# Fitting a minibinder to a DUF1684 protein

The surface this binder covers includes one face of a helix and neighbouring loops rich in aromatics, prolines and arginines. It belongs to a DUF1684 domain-containing protein from Microbacteriaceae.

Target: MRREPDHGRALRPLRHVAPHGVTRRRPAETGGYGVGMSESDFETEWRQWQETRWQAASAPHGTAALLHTHWLAAEATEFDGAPGRWRADGARIIGDSLPDRDTVHLAPGEEVEIDGVRLRGLDRDGSLALRVIDPDAPSRASLAGIEAYPPSLDRVVSGRFTPAAAGSTLDVTSVDGHESSAELGGTIDLEIDGVAVALTVTRDAFGLSAVLADATSGDESYRFRFLRVPEPDADGLVAVDFNRAFLPPCAFSDQYVCPLPPVGNRWPVALRAGERRATRHPVAGTGAGADELGESAA

Starting binder, 78 residues: MKIKDIENNKEILEELKEILIEKYGFTEKEAEDFIEEILKFEDEIDSFISKTEDGDVDDMPFNFERLLEYGIFLFQDY

Computed backbone of the complex, before any changes:
């Protein structure tokens, strides 16, 4: 039995919980990461991470289950995949004419479940949307796996972090052309196969992260990948593990509106590390299109 | 182990909180709020725990860091 609040389950955007400067006590920094660890332990930990990725991507209401993102207007409207009628009212999402329940009021991040389908609120810079998360979504039904490069210790790369000035922002363009801004964390200077590159990192609720394209992007691998970066040590040193580069949600459903890599994170080198693409079951009559769903954006 | 075993165990809740603070830089309140939010997803959490405890997923041992990573990946809002 799911536990739910009166209006549906509150699922707040994680951006509200931005990390603070409490980074002491992190396990294994550069000195511990990869040092004293056997190659067998490294591969085992990577496979465990990969399985966690798969569990989240393939869960019945997980990443691949996003069937629709419906942008709302003040007028109540019916939407594909959702029962009832839905509208925006200021910062609230209002659902009427629902089976077996009264009017639903959702804040962004809140959801209600009706007949196994979850209806979740989204706010993007004041524009409200209703997300339909359905275990029967074709994007989930066709999902077969997450393909990745073999993990390699030579893709755990030490770099030097230069913090941005406090309050600095990075202009971000999303896959649908929406412009926004993110908190700029700084840059990490590092070397890949003898080539000097700089990684621009932003700060979100989970610390430092990056959106990255390399020479494989759009060919051997998906258009871009996300990467989480540990907090740099007191000397600005940081180990960046490119084996943990992961597919954005957009690789699993074309209903996400993911950020694109900034120009400085479009690298000329081939990383050949991390996740490459979502793989799909062949379906009758559609084998030519069965590589990944995120490629449908034009 | 079930989500109810986690909810009712102060030592486990403290360990989850410590991981979020140390690995992800959460404040204590942010960690408490995040834990409260992910624990509302009983079916997802129980399914994840069951699969990892039973070894159904390629020798993936259960640990609390993996539970938190699961929650983070599951609830991306892009």
């Amino acid at each position: 039995m799911r536990r739910e609040p009166d209006h549906g389950r509150a699922l707040r955007p994680l951006r509200h919980v931005a990390p603070h400067g409490v980074t002491r006590r992190r396990p294994a920094e550069t000195g511990g990461y990869g040092v004293g660890m056997s190659e067998s332990d490294f591969e085992t930990e990577w496979r465990q991470w990969q399985e966690t990725r798969w569990q989240a991507a393939s869960a019945p209401h997980g990443t691949a289950a996003l069937l629709h993102t419906h942008w709302l207007a003040a007028e109540a409207t019916e939407f594909d995949g959702a029962p009832g009628r839905w509208r925006a009212d200021g910062a609230r999402i209002i659902g009427d004419s629902l089976p077996d329940r009264d009017t639903v009021h959702l804040a962004p991040g809140e959801e209600v479940e009706i007949d196994g389908v979850r209806l979740r609120g989204l706010d993007r810079d004041g524009s409200l949307a209703l997300r339909v998360i359905d275990p029967d979504a074709p994007s989930r039904a066709s999902l077969a796996g997450i393909e990745a490069y073999p993990p390699s210790l030579d893709r755990v790369v030490s770099g030097r972090f230069t913090p941005a000035a406090a309050g600095s922002t990075l202009d971000v363009t999303s896959v649908d052309g929406h412009e926004s801004s993110a908190e700029l964390g700084g840059t990490i200077d590092l070397e890949i196969d003898g080539v000097a590159v700089a990684l621009t990192v932003t700060r979100d609720a989970f610390g430092l992260s990056a959106v990255l394209a390399d020479a494989t992007s759009g060919d051997e691998s998906y258009r871009f990948r996300f990467l989480r970066v540990p907090e740099p040590d007191a000397d600005g040193l940081v180990a960046v593990d490119f084996n943990r580069a992961f597919l954005p949600p957009c690789a699993f459903s074309d209903q996400y509106v993911c950020p694109l890599p900034p120009v400085g994170n479009r690298w000329p080198v081939a990383l050949r590390a991390g996740e490459r693409r979502a793989t799909r079951h062949p379906v009758a009559g559609t084998g030519a299109g069965a590589d990944e769903l995120g490629e449908s954006a034009a | 182990m079930k989500i109810k075993d986690i909810e009712n165990n102060k030592e486990i809740l403290e360990e989850l909180k410590e991981i979020l603070i140390e690995k992800y830089g959460f404040t204590e309140k942010e960690a408490e709020d995040f834990i409260e939010e992910i624990l509302k997803f009983e079916d997802e959490i129980d399914s994840f725990i069951s699969k990892t405890e039973d070894g159904d997923v390629d020798d993936m041992p259960f640990n609390f860091e993996r539970l938190l990573e699961y929650g983070i990946f599951l609830f991306q809002d892009y």

Every structure and outcome here is computed, with nothing measured in a lab. Each variant adds mutations to the parent sequence, the best binder so far.

## 1. Positions 66 and 74

Binder R66 hydrogen-bonds to target Q48, and L74 rests on target A56. Does a variant with R to K at position 66 and L to Y at position 74 gain or lose predicted affinity?

Result: It loses predicted affinity. Y74 adds contacts with target A59, H61 and G62, but K66 lacks the hydrogen bond. That loss or the bulkier ring may be responsible.

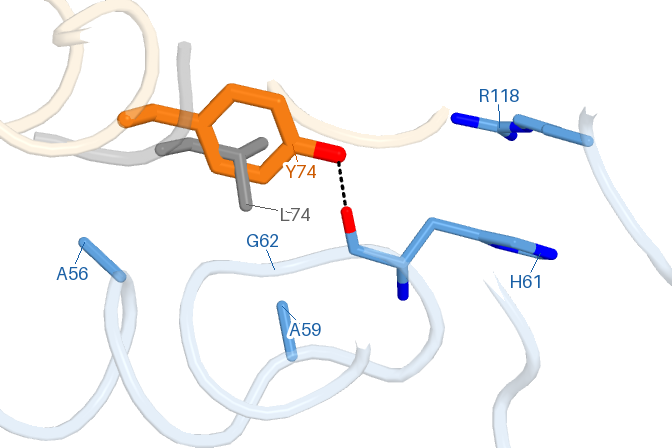
L to Y at position 74 near target A56 and H61, with the old side chain gray, the new orange and target residues blue. The close-ups each come from a single predicted structure, whose polar contacts are dashed; the text follows the consensus of the predictions, so the two can differ.

## 2. Positions 74 and 75

Binder L74 and F75 touch target A56 and L11, respectively. True or false: L to F at position 74 with F to Y at position 75 changes predicted binding very little.

Result: False; predicted binding deteriorates. F74 moves to target H61 and G62, and Y75 to target P13 and L14. Again, a ring at 74 may fit poorly.

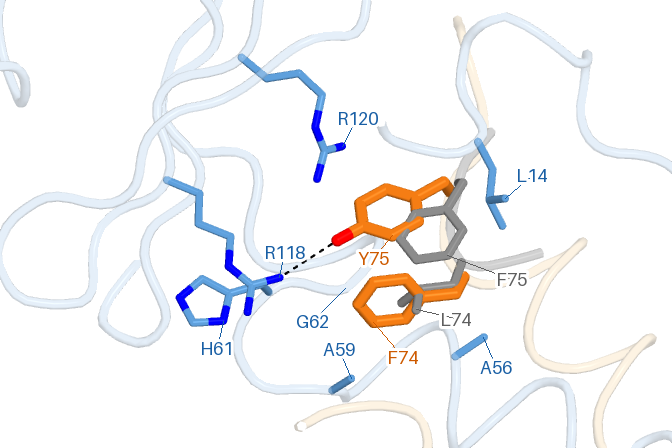
L to F at position 74 and F to Y at position 75, with target L14, H61 and G62.

## 3. Positions 23 and 30

Binder K23 has no lasting contact, while E30 touches target V17. Does K to Q at position 23 with E to D at position 30 reduce predicted affinity?

Result: No, it stays about level, and the parent sequence is kept. Q23 meets target R25, and D30 grazes target A205, suggesting an exchange of minor contacts.

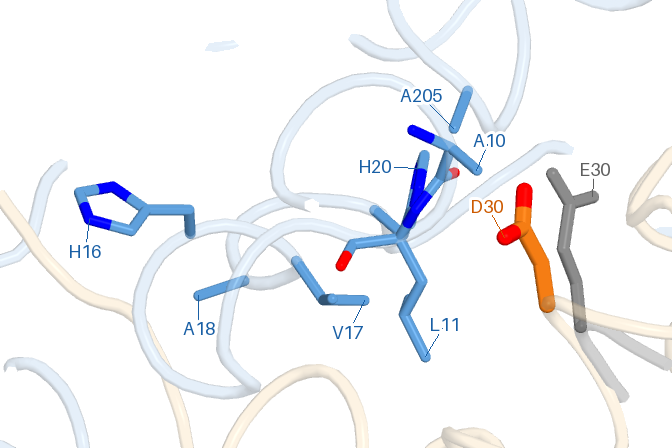
E to D at position 30, with target V17 and A205.

## 4. Positions 66 and 73

Binder R66 bonds to target Q48, and F73 nestles among target W49, R53 and F246. Does R to D at position 66 with F to D at position 73 destabilize the modelled association?

Result: Yes, it is predicted to be less stable. D66 and D73 form salt bridges with target R244 and R228, respectively, which apparently cannot replace the original packing and hydrogen bond.

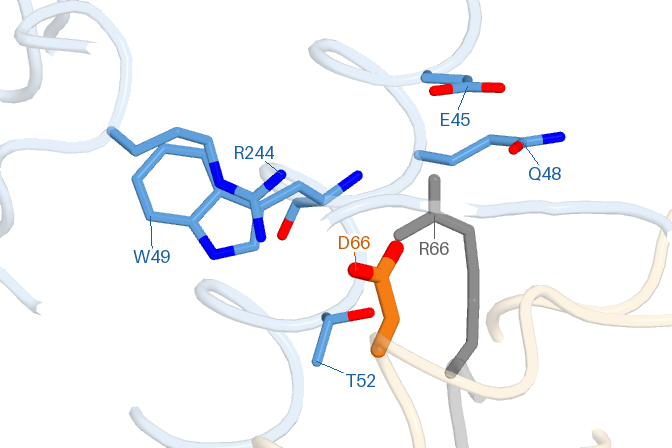
R to D at position 66, with target Q48, W49 and R244.

## 5. Positions 43 and 78

Binder D43 brushes target M1. Y78 lies against target F226, P249, C258 and P259, with backbone hydrogen bonds to R131 and V257. Is predicted affinity gained or lost with D to Y at position 43 and Y to E at position 78?

Result: Neither, so the parent sequence stays. E78 only skims its site, while Y43 meets target P60. Either the terminal ring is dispensable or the new contact compensates.

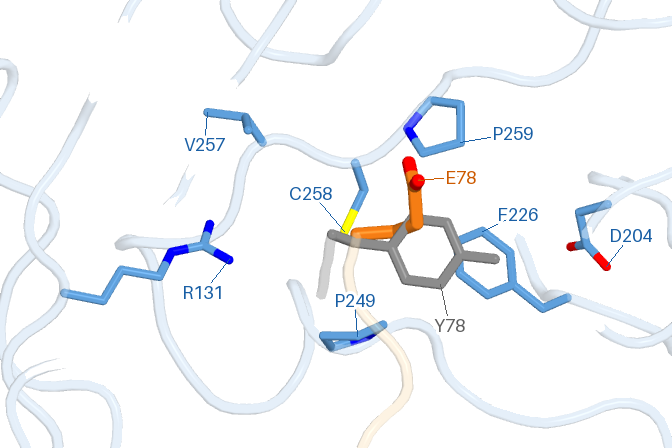
Y to E at position 78, with target F226, P249 and P259.

## 6. Positions 60 and 69

Binder M60 lies on target E51 and T52; E69 grazes target W49, T52 and R244. True or false: M to R at position 60 with E to Y at position 69 hardly alters predicted binding.

Result: False; predicted binding deteriorates sharply. Y69 reaches target W49 and R228, but R60 finds no stable partner. Losing methionine's packing, or an acid near target arginines, could explain this.

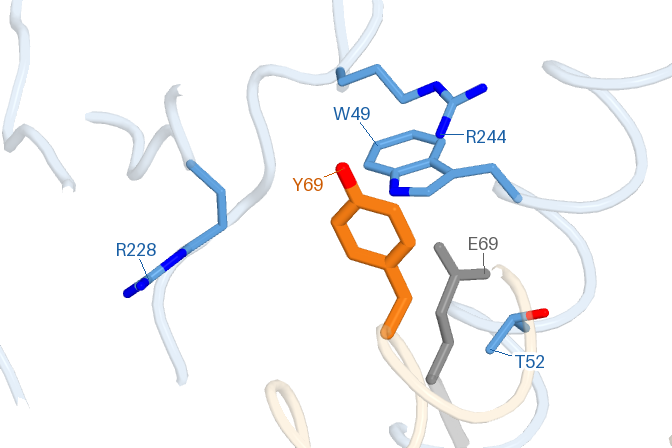
E to Y at position 69, with target W49, R228 and R244.

## 7. Positions 44 and 69

Binder E44 forms a salt bridge with target R118, and E69 sits near target R244. Does E to S at position 44 with E to F at position 69 lower predicted affinity?

Result: Yes, greatly. The binder cannot be placed reliably, so its contacts are unknown. Removing acids that face arginines is a plausible cause.

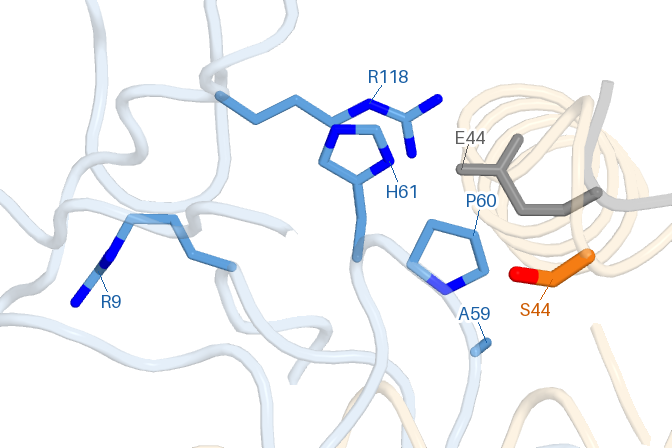
E to S at position 44, with target H61 and R118.

## 8. Positions 44 and 72

Binder E44 pairs with target R118, and I72 leans on target F206. Does E to R at position 44 with I to A at position 72 make the modelled complex less stable?

Result: Yes, predicted stability falls steeply. Neither new residue holds a contact. Arginine probably repels target R118, while alanine seems too short to reach target F206.

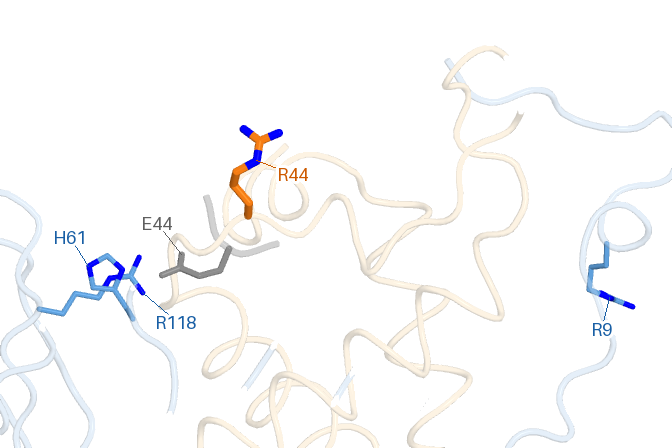
E to R at position 44, with target R9, H61 and R118.

## 9. Positions 42 and 59

Binder E42 and D59 lightly touch target R3 and Q48, respectively. Does predicted affinity rise or fall with E to W at position 42 and D to N at position 59?

Result: It falls. W42 lies against target R2 and R3, and N59 makes a backbone hydrogen bond to target Q48. These added contacts do not explain the decline.

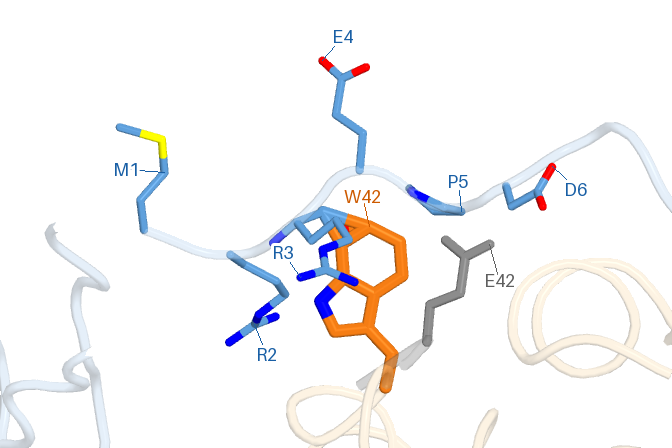
E to W at position 42, with target R2 and R3.

## 10. Positions 24 and 48

Binder Y24 contacts target F206, and F48 contacts target Q55. True or false: Y to F at position 24 with F to Y at position 48 leaves predicted binding nearly unchanged.

Result: True, and the parent sequence remains. F24 only brushes target F206, and Y48 target T52 and Q55. Keeping both rings may be enough.

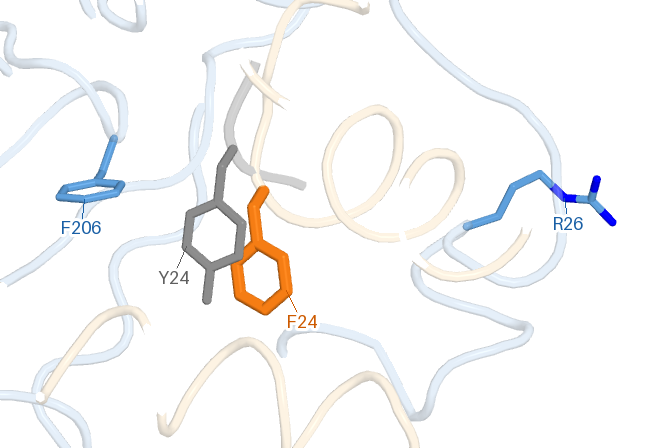
Y to F at position 24, with target R26 and F206.

## 11. Positions 51 and 59

Binder K51 hydrogen-bonds to target Q55, and D59 grazes target Q48. Does K to T at position 51 with D to R at position 59 reduce predicted affinity?

Result: Yes, it does. Both contacts survive, but the binder shifts, losing packing elsewhere against target L11 and E51. Since asparagine at 59 also accompanies a decline, the acid may matter.

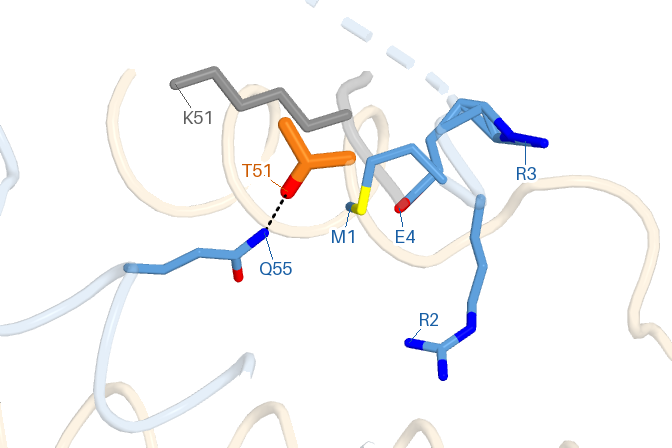
K to T at position 51, with target Q55.

## 12. Positions 41 and 63

Binder loop residue F41 touches target R9 and L11, while N63 has no regular partner. Does F to R at position 41 with N to Q at position 63 destabilize the modelled association?

Result: No, predicted stability rises, and this variant becomes the parent sequence. R41 forms a salt bridge with target E111, despite nearby target R118 and R120; Q63 remains unengaged. The bridge may help, as may new packing of binder F48 on target T52 and binder K51 on target Q55.

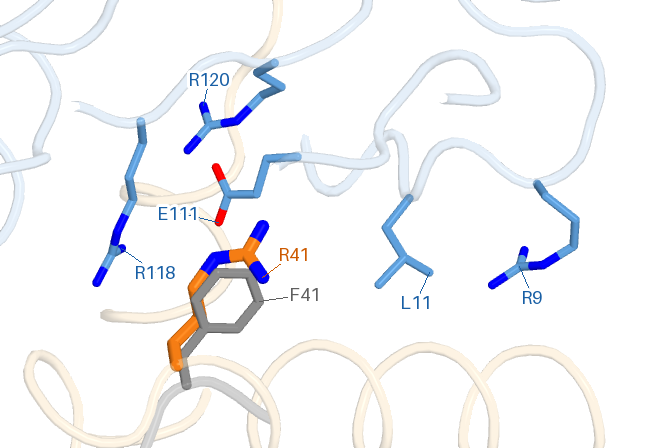
F to R at position 41, with target E111, R118 and R120.

## 13. Positions 48 and 75

Binder F48 now covers target T52 and Q55, while F75 lacks a consistent contact. True or false: F to T at position 48 with F to Y at position 75 barely affects predicted binding.

Result: False; predicted binding is far weaker. Y75 meets target R120, and T48 keeps target Q55 but loses T52. Since tyrosine is tolerated at 48, that position may need a broad ring.

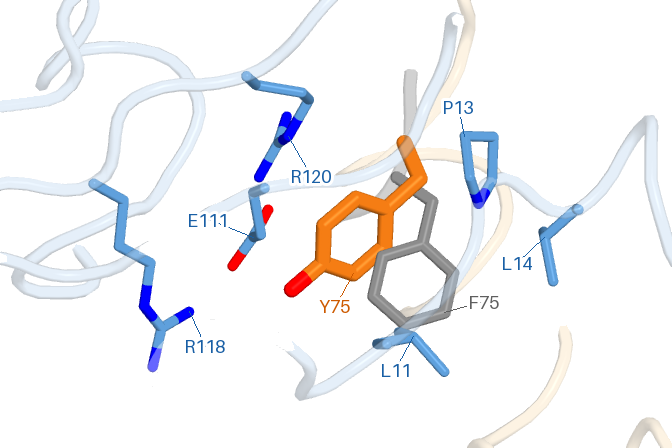
F to Y at position 75, with target L14 and R120.

## 14. Positions 30 and 72

Binder E30 now skims target A205, and I72 touches target P13. Does E to D at position 30 with I to F at position 72 bring a gain or loss in predicted affinity?

Result: A gain, and both mutations enter the parent sequence. D30 still only skims target A205, whereas F72 settles against target F206, R228 and F246. A ring suits those aromatics and arginine's flat face, although its effect is not isolated here.

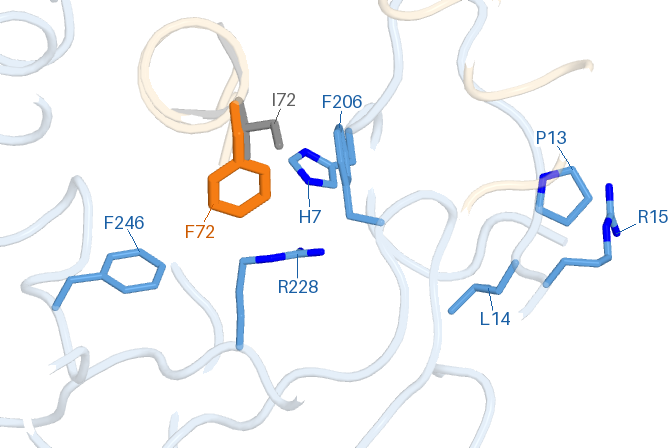
I to F at position 72, with target F206, R228 and F246.

## 15. Positions 30 and 77

Binder D30 brushes target A205, and D77 forms a salt bridge with target R131. Does D to E at both positions 30 and 77 lower predicted affinity?

Result: Yes, it lowers it. E30 reaches target V17, and E77 switches to target R15. The longer acid may be poorly spaced for target R131.

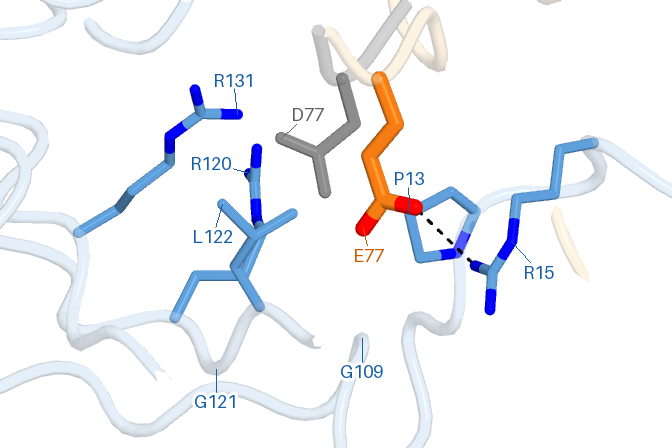
D to E at position 77, with target R15 and R131.

## What this target wants

The best design is variant 14, carrying D30, R41, Q63 and F72: MKIKDIENNKEILEELKEILIEKYGFTEKDAEDFIEEILKREDEIDSFISKTEDGDVDDMPFQFERLLEYGFFLFQDY

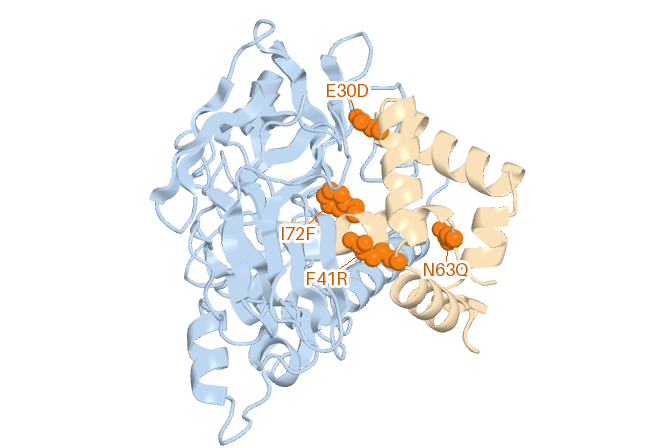
The final complex, with the target pale blue, the binder pale orange and side chains that differ from the start as orange spheres.

Because mutations come in pairs, preferences at single positions are inferences. The predictions favor aromatic binder residues at the centre: F72 against target F206, R228 and F246, F73 against target W49, R53 and F246, and a ring at 48 over target T52 and Q55.

Around them, they favor binder E44 facing target R118, D77 facing target R131, and M60 and R66 beside target Q48. Arginine at 41 also appears suitable, although its salt bridge does not persist in the final complex.

They disfavor removing the binder's acids at 44, 59 or 69, shrinking 48, 72 or 73, and placing a ring at 74 or tyrosine at 75. Extra contacts alone do not ensure stronger predicted binding.